Student: What surface does this minibinder cover on its target, a phosphoesterase from Clostridia?

The target sequence is MRIAILSDTHGSLTAFRRALQVAGSCDFIVHAGDILYHGPRNPLPEGYNPKELASAINALNVPFIAAAGNCDAPIDQAMLSVPVQAPYALLYLENYQILINHGHDTTQEELITLSRKWNIQLLITGHTHVKRLEKNKDLTLLNPGSCALPKDGISSIAIFEDSNISLVNIENGQTIKSLSV

The starting binder is SERRRRVEELLEGGSEAARRAAEVLREIGDDPSKVAVIIPLPPDEDGNPVYARLVKRPEGIEVTITVVPRRR

Computed backbone of the complex, before any changes:
């Protein structure tokens, strides 16, 4: 199974389309939150168009699951035909349990504790707009960064395939870092 | 449906992942929107992707089956 992992698109249709082009053919798409709106702390990203972004998400021919971020509104579920779950979304694969939480209301320490309690192999967060890919004992910690508003200078996604996570630059398709889960 | 029944059977005596998903849902409090468990299922007869979404409700675990049409 090949999974594209996005976060913090903040209403950018342009960034979303670049992300999907770089991801290629995927079986499942995961979004770690802050989907449609820029939020009061952010500038408007390139190609900001929440209505058309929602339409593009609804038109996907693969499953799309999201955990709600701090910029996501309950009313958005009326515009999105895909689930946006708060506070936790769990993707249960045969060999991998994946916890998704945006990370705006829950500390990383709390999420790591919960992940161990629930026997999670991969913890996915967003919110910071900063890429993270590392191990904490048997737990893999991933932040895919922001597709639209990177605070670490590079717009990015992650790809999970064949027990491997790759962080990928969406402007040029190059792998930034990879790690076995 | 048959797919809903199959997911419910997996939760009762199925894979380790399904049992762990059910335990997580039982440990989470009475807030039915707090956790959604997503389980990918085999494609349908036309090859469309399918998944189950499990949510704890006061009356038990609610299972929703979603088919994603390939031709969107």
């Amino acid at each position: 199974m090949r999974i594209a992992i996005l976060s913090d698109t903040h209403g950018s249709l342009t960034a979303f389309r670049r992300a999907l082009q770089v991801a290629g053919s995927c079986d499942f798409i995961v979004h770690a939150g802050d989907i449609l709106y820029h939020g009061p702390r952010n500038p408007l990203p390139e190609g900001y168009n929440p209505k058309e972004l929602a339409s593009a998400i609804n038109a996907l021919n693969v499953p799309f699951i999201a955990a709600a971020g701090n910029c996501d509104a309950p009313i958005d579920q009326a515009m999105l035909s895909v689930p946006v779950q708060a506070p936790y979304a769990l993707l249960y694969l045969e060999n991998y349990q994946i916890l998704i939480n945006h990370g705006h209301d829950t500390t990383q320490e709390e999420l790591i504790t919960l992940s161990r309690k629930w026997n999670i192999q991969l913890l996915i967060t967003g919110h910071t707009h900063v890429k993270r890919l590392e191990k904490n004992k048997d737990l893999t910690l991933l932040n895919p960064g922001s597709c639209a508003l990177p605070k670490d200078g590079i717009s990015s996604i992650a790809i999970f395939e064949d027990s491997n996570i790759s962080l990928v630059n969406i402007e040029n398709g190059q792998t930034i870092k990879s790690l076995s889960v | 449906s048959e797919r809903r029944r199959r997911v419910e059977e997996l939760l009762e005596g199925g894979s380790e992942a399904a049992r762990r998903a059910a335990e997580v849902l039982r440990e989470i409090g009475d807030d039915p929107s707090k956790v959604a468990v997503i389980i990918p299922l085999p494609p349908d007869e036309d090859g469309n992707p399918v998944y189950a979404r499990l949510v704890k409700r006061p009356e038990g675990i609610e299972v929703t089956i979603t088919v994603v049409p390939r031709r969107r």

Tutor: It covers a largely hydrophobic patch around the target strand bearing Leu90, Leu91 and Tyr92, flanked by helical Trp118 and loop residues Pro63 and Gln85. The binder's first strand pairs with that target strand, and its second helix lies alongside. All structures and binding changes here are computed predictions, not observations. Each variant is compared with the parent sequence, the best binder up to that point.

Student: Would Val35→Thr count as an affinity-maturing mutation?

Tutor: Yes, predicted affinity improves. Valine in this binder loop rests against the target's Tyr88 and Leu90. Threonine, similar in shape, keeps that packing and adds hydrogen bonds to the target's Gln85 and Tyr88 backbone, which probably helps. Other contacts shift too, including a new salt bridge from binder Glu27 to target Lys117. Thr35 joins the parent sequence.

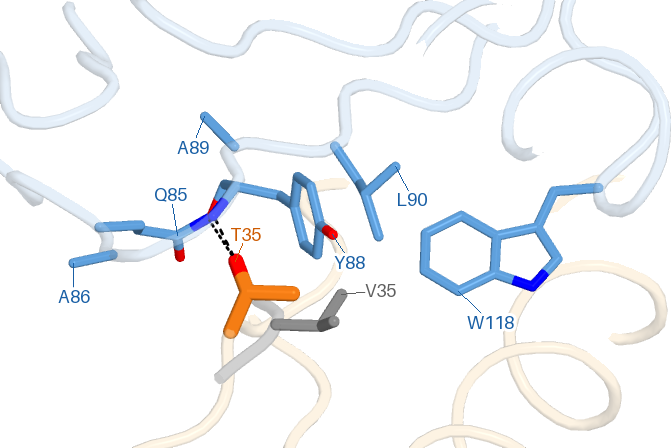
Val35→Thr, with the old side chain gray, the new one orange, and target residues including Gln85, Tyr88 and Leu90 blue. Throughout, dashed lines are the polar contacts of just the one model drawn; only those that persist from model to model count as bonds in the text.

Student: How would you tag Tyr51→Lys: better, worse or tie?

Tutor: Worse, by a large predicted margin. Tyrosine on the binder's second strand lies against target Pro63, whereas the lysine variant cannot be placed reliably. Aromatic rings pack well on proline, and a flexible, charged chain is probably a poor substitute.

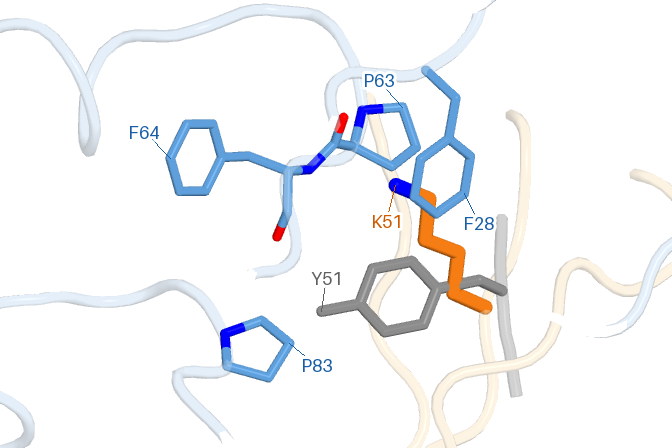
Tyr51→Lys, overlaid on the parent pose near target Phe28, Pro63 and Pro83.

Student: Hypothetically, would Lys34→Ala make binding worse or better?

Tutor: Much worse, in the model. This loop lysine only grazes target Ala86, and alanine grazes Gln85 and Ala86. Elsewhere, binder Arg20 leaves target Tyr92, while binder Ala36 gains backbone pairing with target Leu90. These contacts don't explain so large a drop.

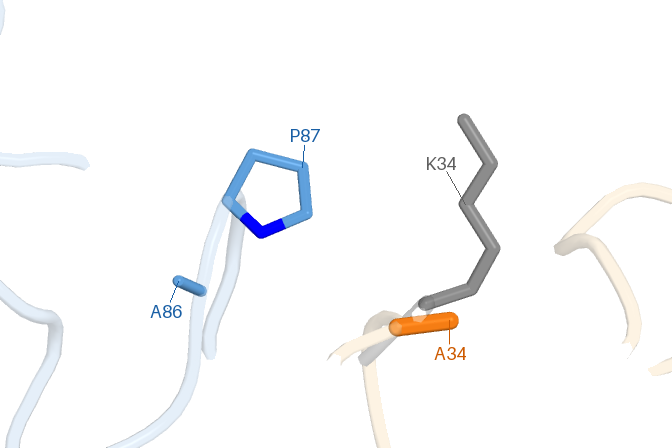
Lys34→Ala beside target Ala86 and Pro87.

Student: Tell me if Val24→Ala compromises binding.

Tutor: Yes, predicted binding is badly compromised. Valine on the second helix presses against target Trp118, and with alanine no dependable binding arrangement emerges. A methyl group is probably too short to support that packing.

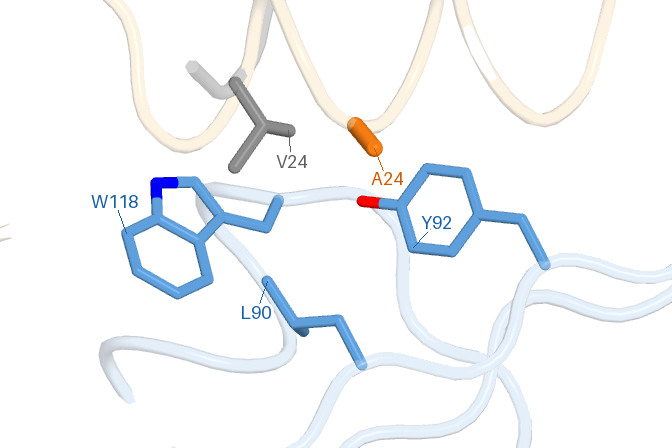
Val24→Ala, overlaid on the parent pose near target Leu90, Tyr92 and Trp118.

Student: Does Ile38→Val mature affinity?

Tutor: No, it erodes predicted affinity. On the first strand, either residue touches the target's Phe28, Ile65 and Leu91 and pairs with the backbone of Leu90 and Tyr92. Being smaller, valine may fill this hydrophobic space less completely.

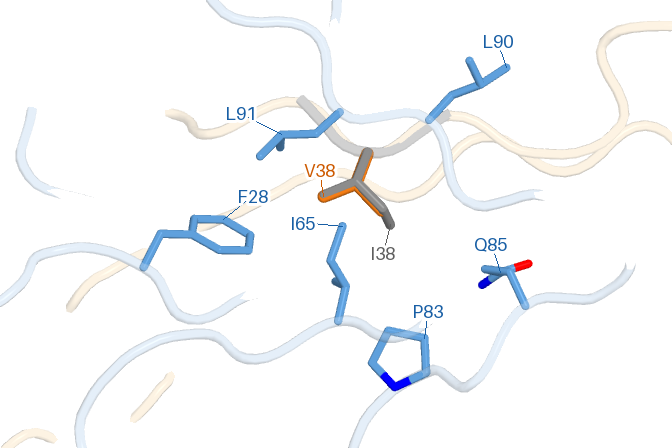
Ile38→Val among target Phe28, Ile65 and Leu91.

Student: Better, worse or tie for Val68→Glu?

Tutor: Far worse, as predicted. Valine in the binder's tail nestles against target Asn61, Val62 and Pro63, while glutamate keeps only Pro63. Charge probably suits this packing site poorly. Binder Arg53 also loses its hydrogen bond to target Gln85, though binder Thr35 gains one to the target's Ala86 backbone.

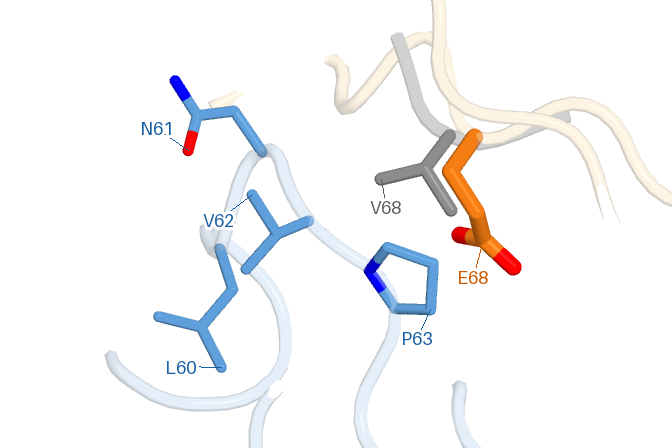
Val68→Glu beside target Asn61, Val62 and Pro63.

Student: Would Ala17→Leu make this a worse binder or a better one?

Tutor: Better, by prediction. Alanine on the second helix touches target Tyr92, whereas leucine reaches Leu93 and Glu94. The longer hydrophobic chain plausibly extends the packed surface. Leu17 is carried forward.

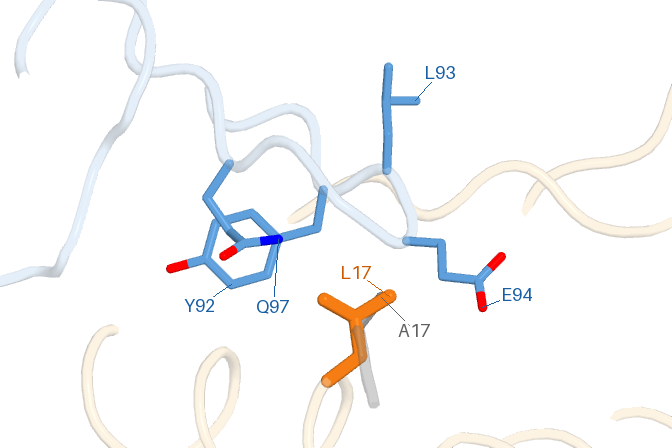
Ala17→Leu near target Tyr92, Leu93 and Glu94.

Student: Does Val50→Ala compromise binding?

Tutor: No, predicted binding is about the same. Neither residue at this second-strand position keeps contact with the target, which may explain the tolerance. The parent sequence retains valine.

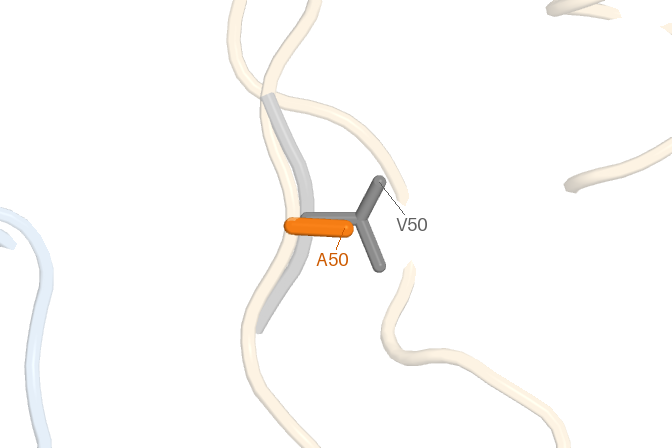
Val50→Ala, with no target residue close enough to show.

Student: Would Lys56→Gln be affinity-maturing?

Tutor: No, computed affinity stays roughly flat. Here on the second strand, neither lysine nor glutamine engages the target steadily, so the charge appears dispensable. The parent sequence stays as it is.

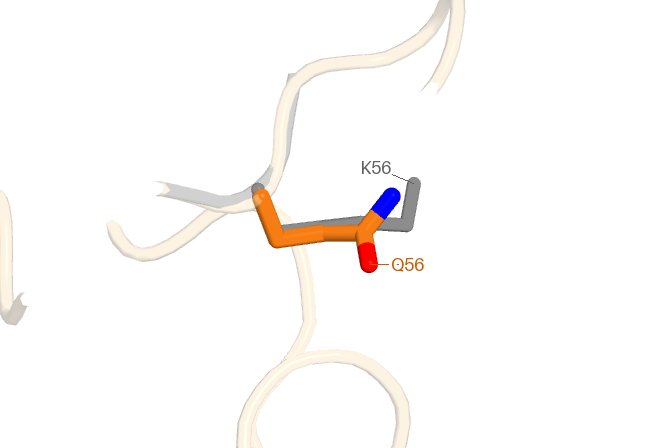
Lys56→Gln, with no target residue near enough to draw.

Student: Tag the variant combining Ile28→Ala, Lys34→Arg and Ile39→Lys.

Tutor: Far worse in the prediction, with no trustworthy placement on the target. In the parent, helical Ile28 leans on target Trp118, loop Lys34 shares a backbone hydrogen bond with target Ala86, and strand Ile39 brushes target Tyr92. Lost hydrophobic packing may contribute, but no single mutation can be blamed.

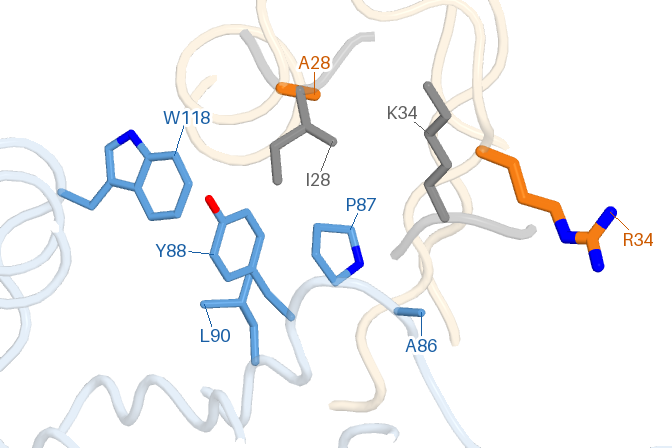
Ile28→Ala and Lys34→Arg, overlaid on the parent pose near target Ala86, Tyr88 and Trp118.

Student: Would binding be worse or better with Ile38→Trp?

Tutor: Worse, the model says. Tryptophan preserves the strand pairing and the contact with target Ile65, but trades Leu91 for Pro83 and Gln85, hydrogen bonding to the latter. Since valine also falls short, this site seems to prefer isoleucine's size and shape.

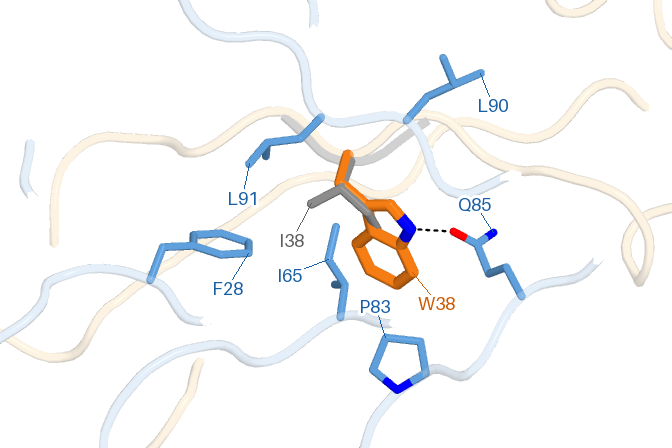
Ile38→Trp among target Ile65, Pro83, Gln85 and Leu91.

Student: Tell me whether Ile28→Leu compromises binding.

Tutor: Yes, predicted binding drops sharply. Leucine on the second helix still meets target Trp118 and adds Tyr88, while binder Arg53 loses its hydrogen bond to target Gln85. Side-chain branching may matter, but the contacts don't clearly account for the size of the loss.

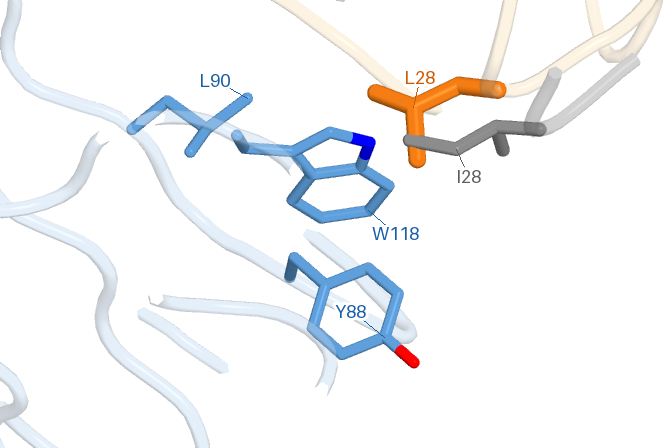
Ile28→Leu near target Tyr88, Leu90 and Trp118.

Student: Is Glu27→Phe an affinity-maturing mutation?

Tutor: No, modelled affinity erodes. Glutamate on the second helix lies against target Lys117 and Trp118, forming a salt bridge with the first and a hydrogen bond with the second. Phenylalanine sits instead against target Leu90, Tyr92 and Gln97. Neighboring contacts rearrange, with binder Val24 leaving target Trp118 and binder Glu16 approaching the target's like-charged Glu94. The new packing apparently cannot repay those costs.

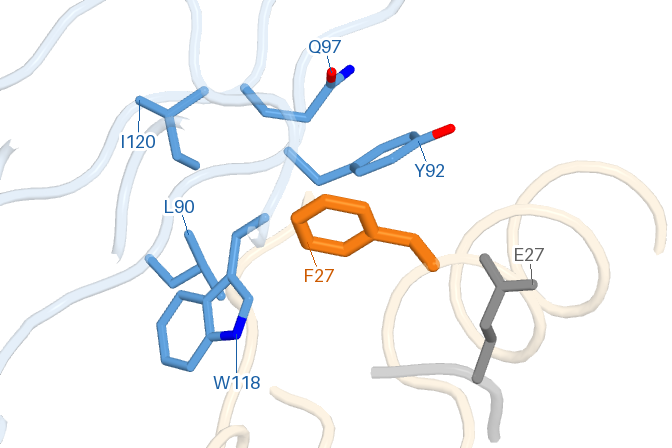
Glu27→Phe, with the parent overlaid on the new pose near target Leu90, Tyr92, Gln97 and Trp118.

Student: Which tag fits Glu16→Pro?

Tutor: A predicted tie. Neither residue has a lasting target contact. Proline often disrupts helices, but this spot in the second helix seems to tolerate it. Glu16 stays.

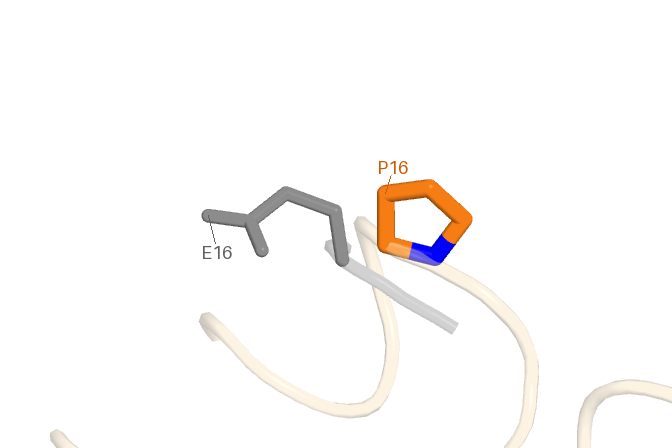
Glu16→Pro, with no target residue within drawing range.

Student: Hypothetically, are Ser33→Tyr, Arg70→Thr and Arg71→Ile together worse or better?

Tutor: Much worse, by prediction, and the bound arrangement becomes uncertain. All are binder loop positions. Ser33 has no stable target contact, Arg70 skims target Asn61, and Arg71 skims Ala59 and Asn61. Such light contacts neither explain the loss nor single out a mutation.

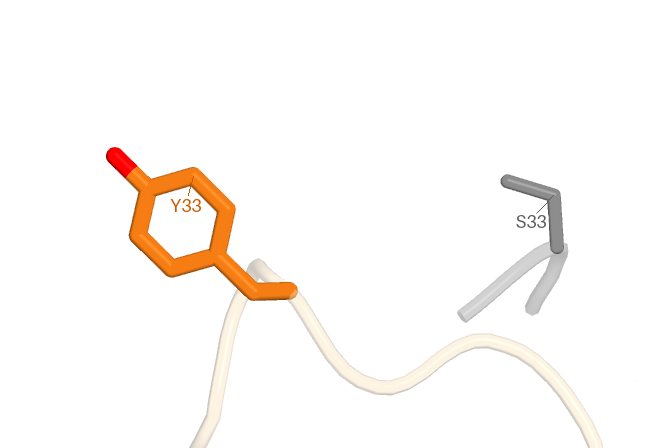
Ser33→Tyr, overlaid on the parent pose, with no target residue close enough to show.

Student: Does Ala36→Glu compromise binding?

Tutor: Yes, the expected loss is large. Alanine on the first strand hydrogen bonds through its backbone to target Gln85, while the glutamate variant finds no convincing fit. A longer, charged chain may crowd this close approach.

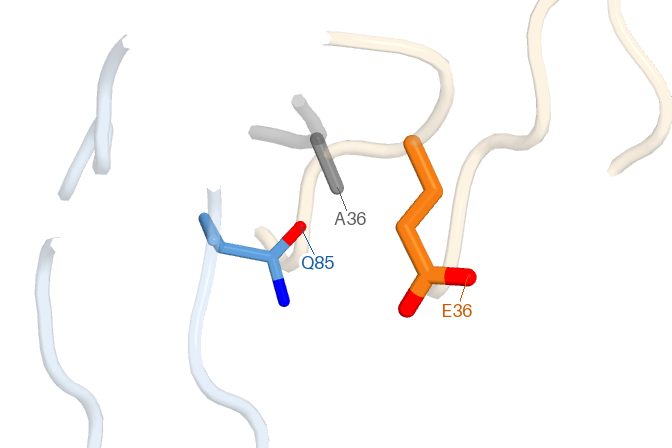
Ala36→Glu, overlaid on the parent pose beside target Gln85.

Student: Would Arg3→Tyr, Gly14→Arg and Lys56→Gln together mature affinity?

Tutor: Yes, predicted affinity rises, and all three are kept. They sit in the first helix, a loop and the second strand, respectively, with no steady target contact before or after. Binder Arg53 even loses its hydrogen bond to target Gln85, so the contacts don't explain the gain. Lys56→Gln alone is about neutral, and neither other mutation is isolated.

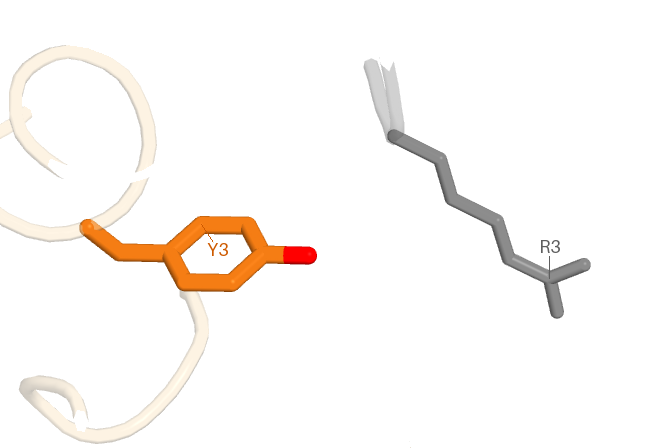
Arg3→Tyr, with the parent overlaid on the new pose and no target residue near enough to draw.

Student: Which design is best overall?

Tutor: The one carrying Arg3→Tyr, Gly14→Arg, Ala17→Leu, Val35→Thr and Lys56→Gln. It is predicted to bind far better than the start, with a confidently modelled interface.

Its sequence is SEYRRRVEELLEGRSELARRAAEVLREIGDDPSKTAVIIPLPPDEDGNPVYARLVQRPEGIEVTITVVPRRR

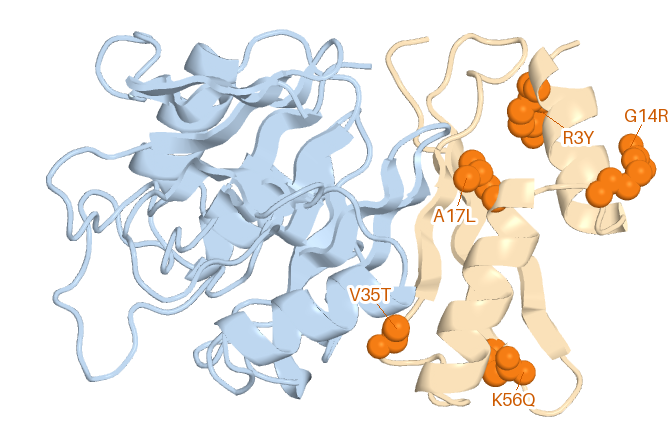
The whole final complex, with the target pale blue, the binder pale orange, and side chains that differ from the start as orange spheres.

Student: What does this target want from a binder?

Tutor: The predictions favor a strand paired with target Leu90 and Tyr92, carrying a small Ala36 and an Ile38 that fits against target Phe28, Ile65 and Leu91. Just before that strand, they favor Thr35, which can both pack and hydrogen bond.

On the binder's second helix, they favor Leu17 reaching target Leu93 and Glu94, the branched Val24 and Ile28 against target Trp118, and acidic Glu27 beside target Lys117. Around target Pro63, they favor the binder's aromatic Tyr51 and hydrophobic Val68.

They argue against charge at binder positions 36, 51 and 68, shrinking Val24, resizing Ile38, or making Glu27 aromatic. Even Ile28→Leu and Lys34→Ala carry large predicted costs, so neither a conservative swap nor a light contact guarantees that a position is free to change.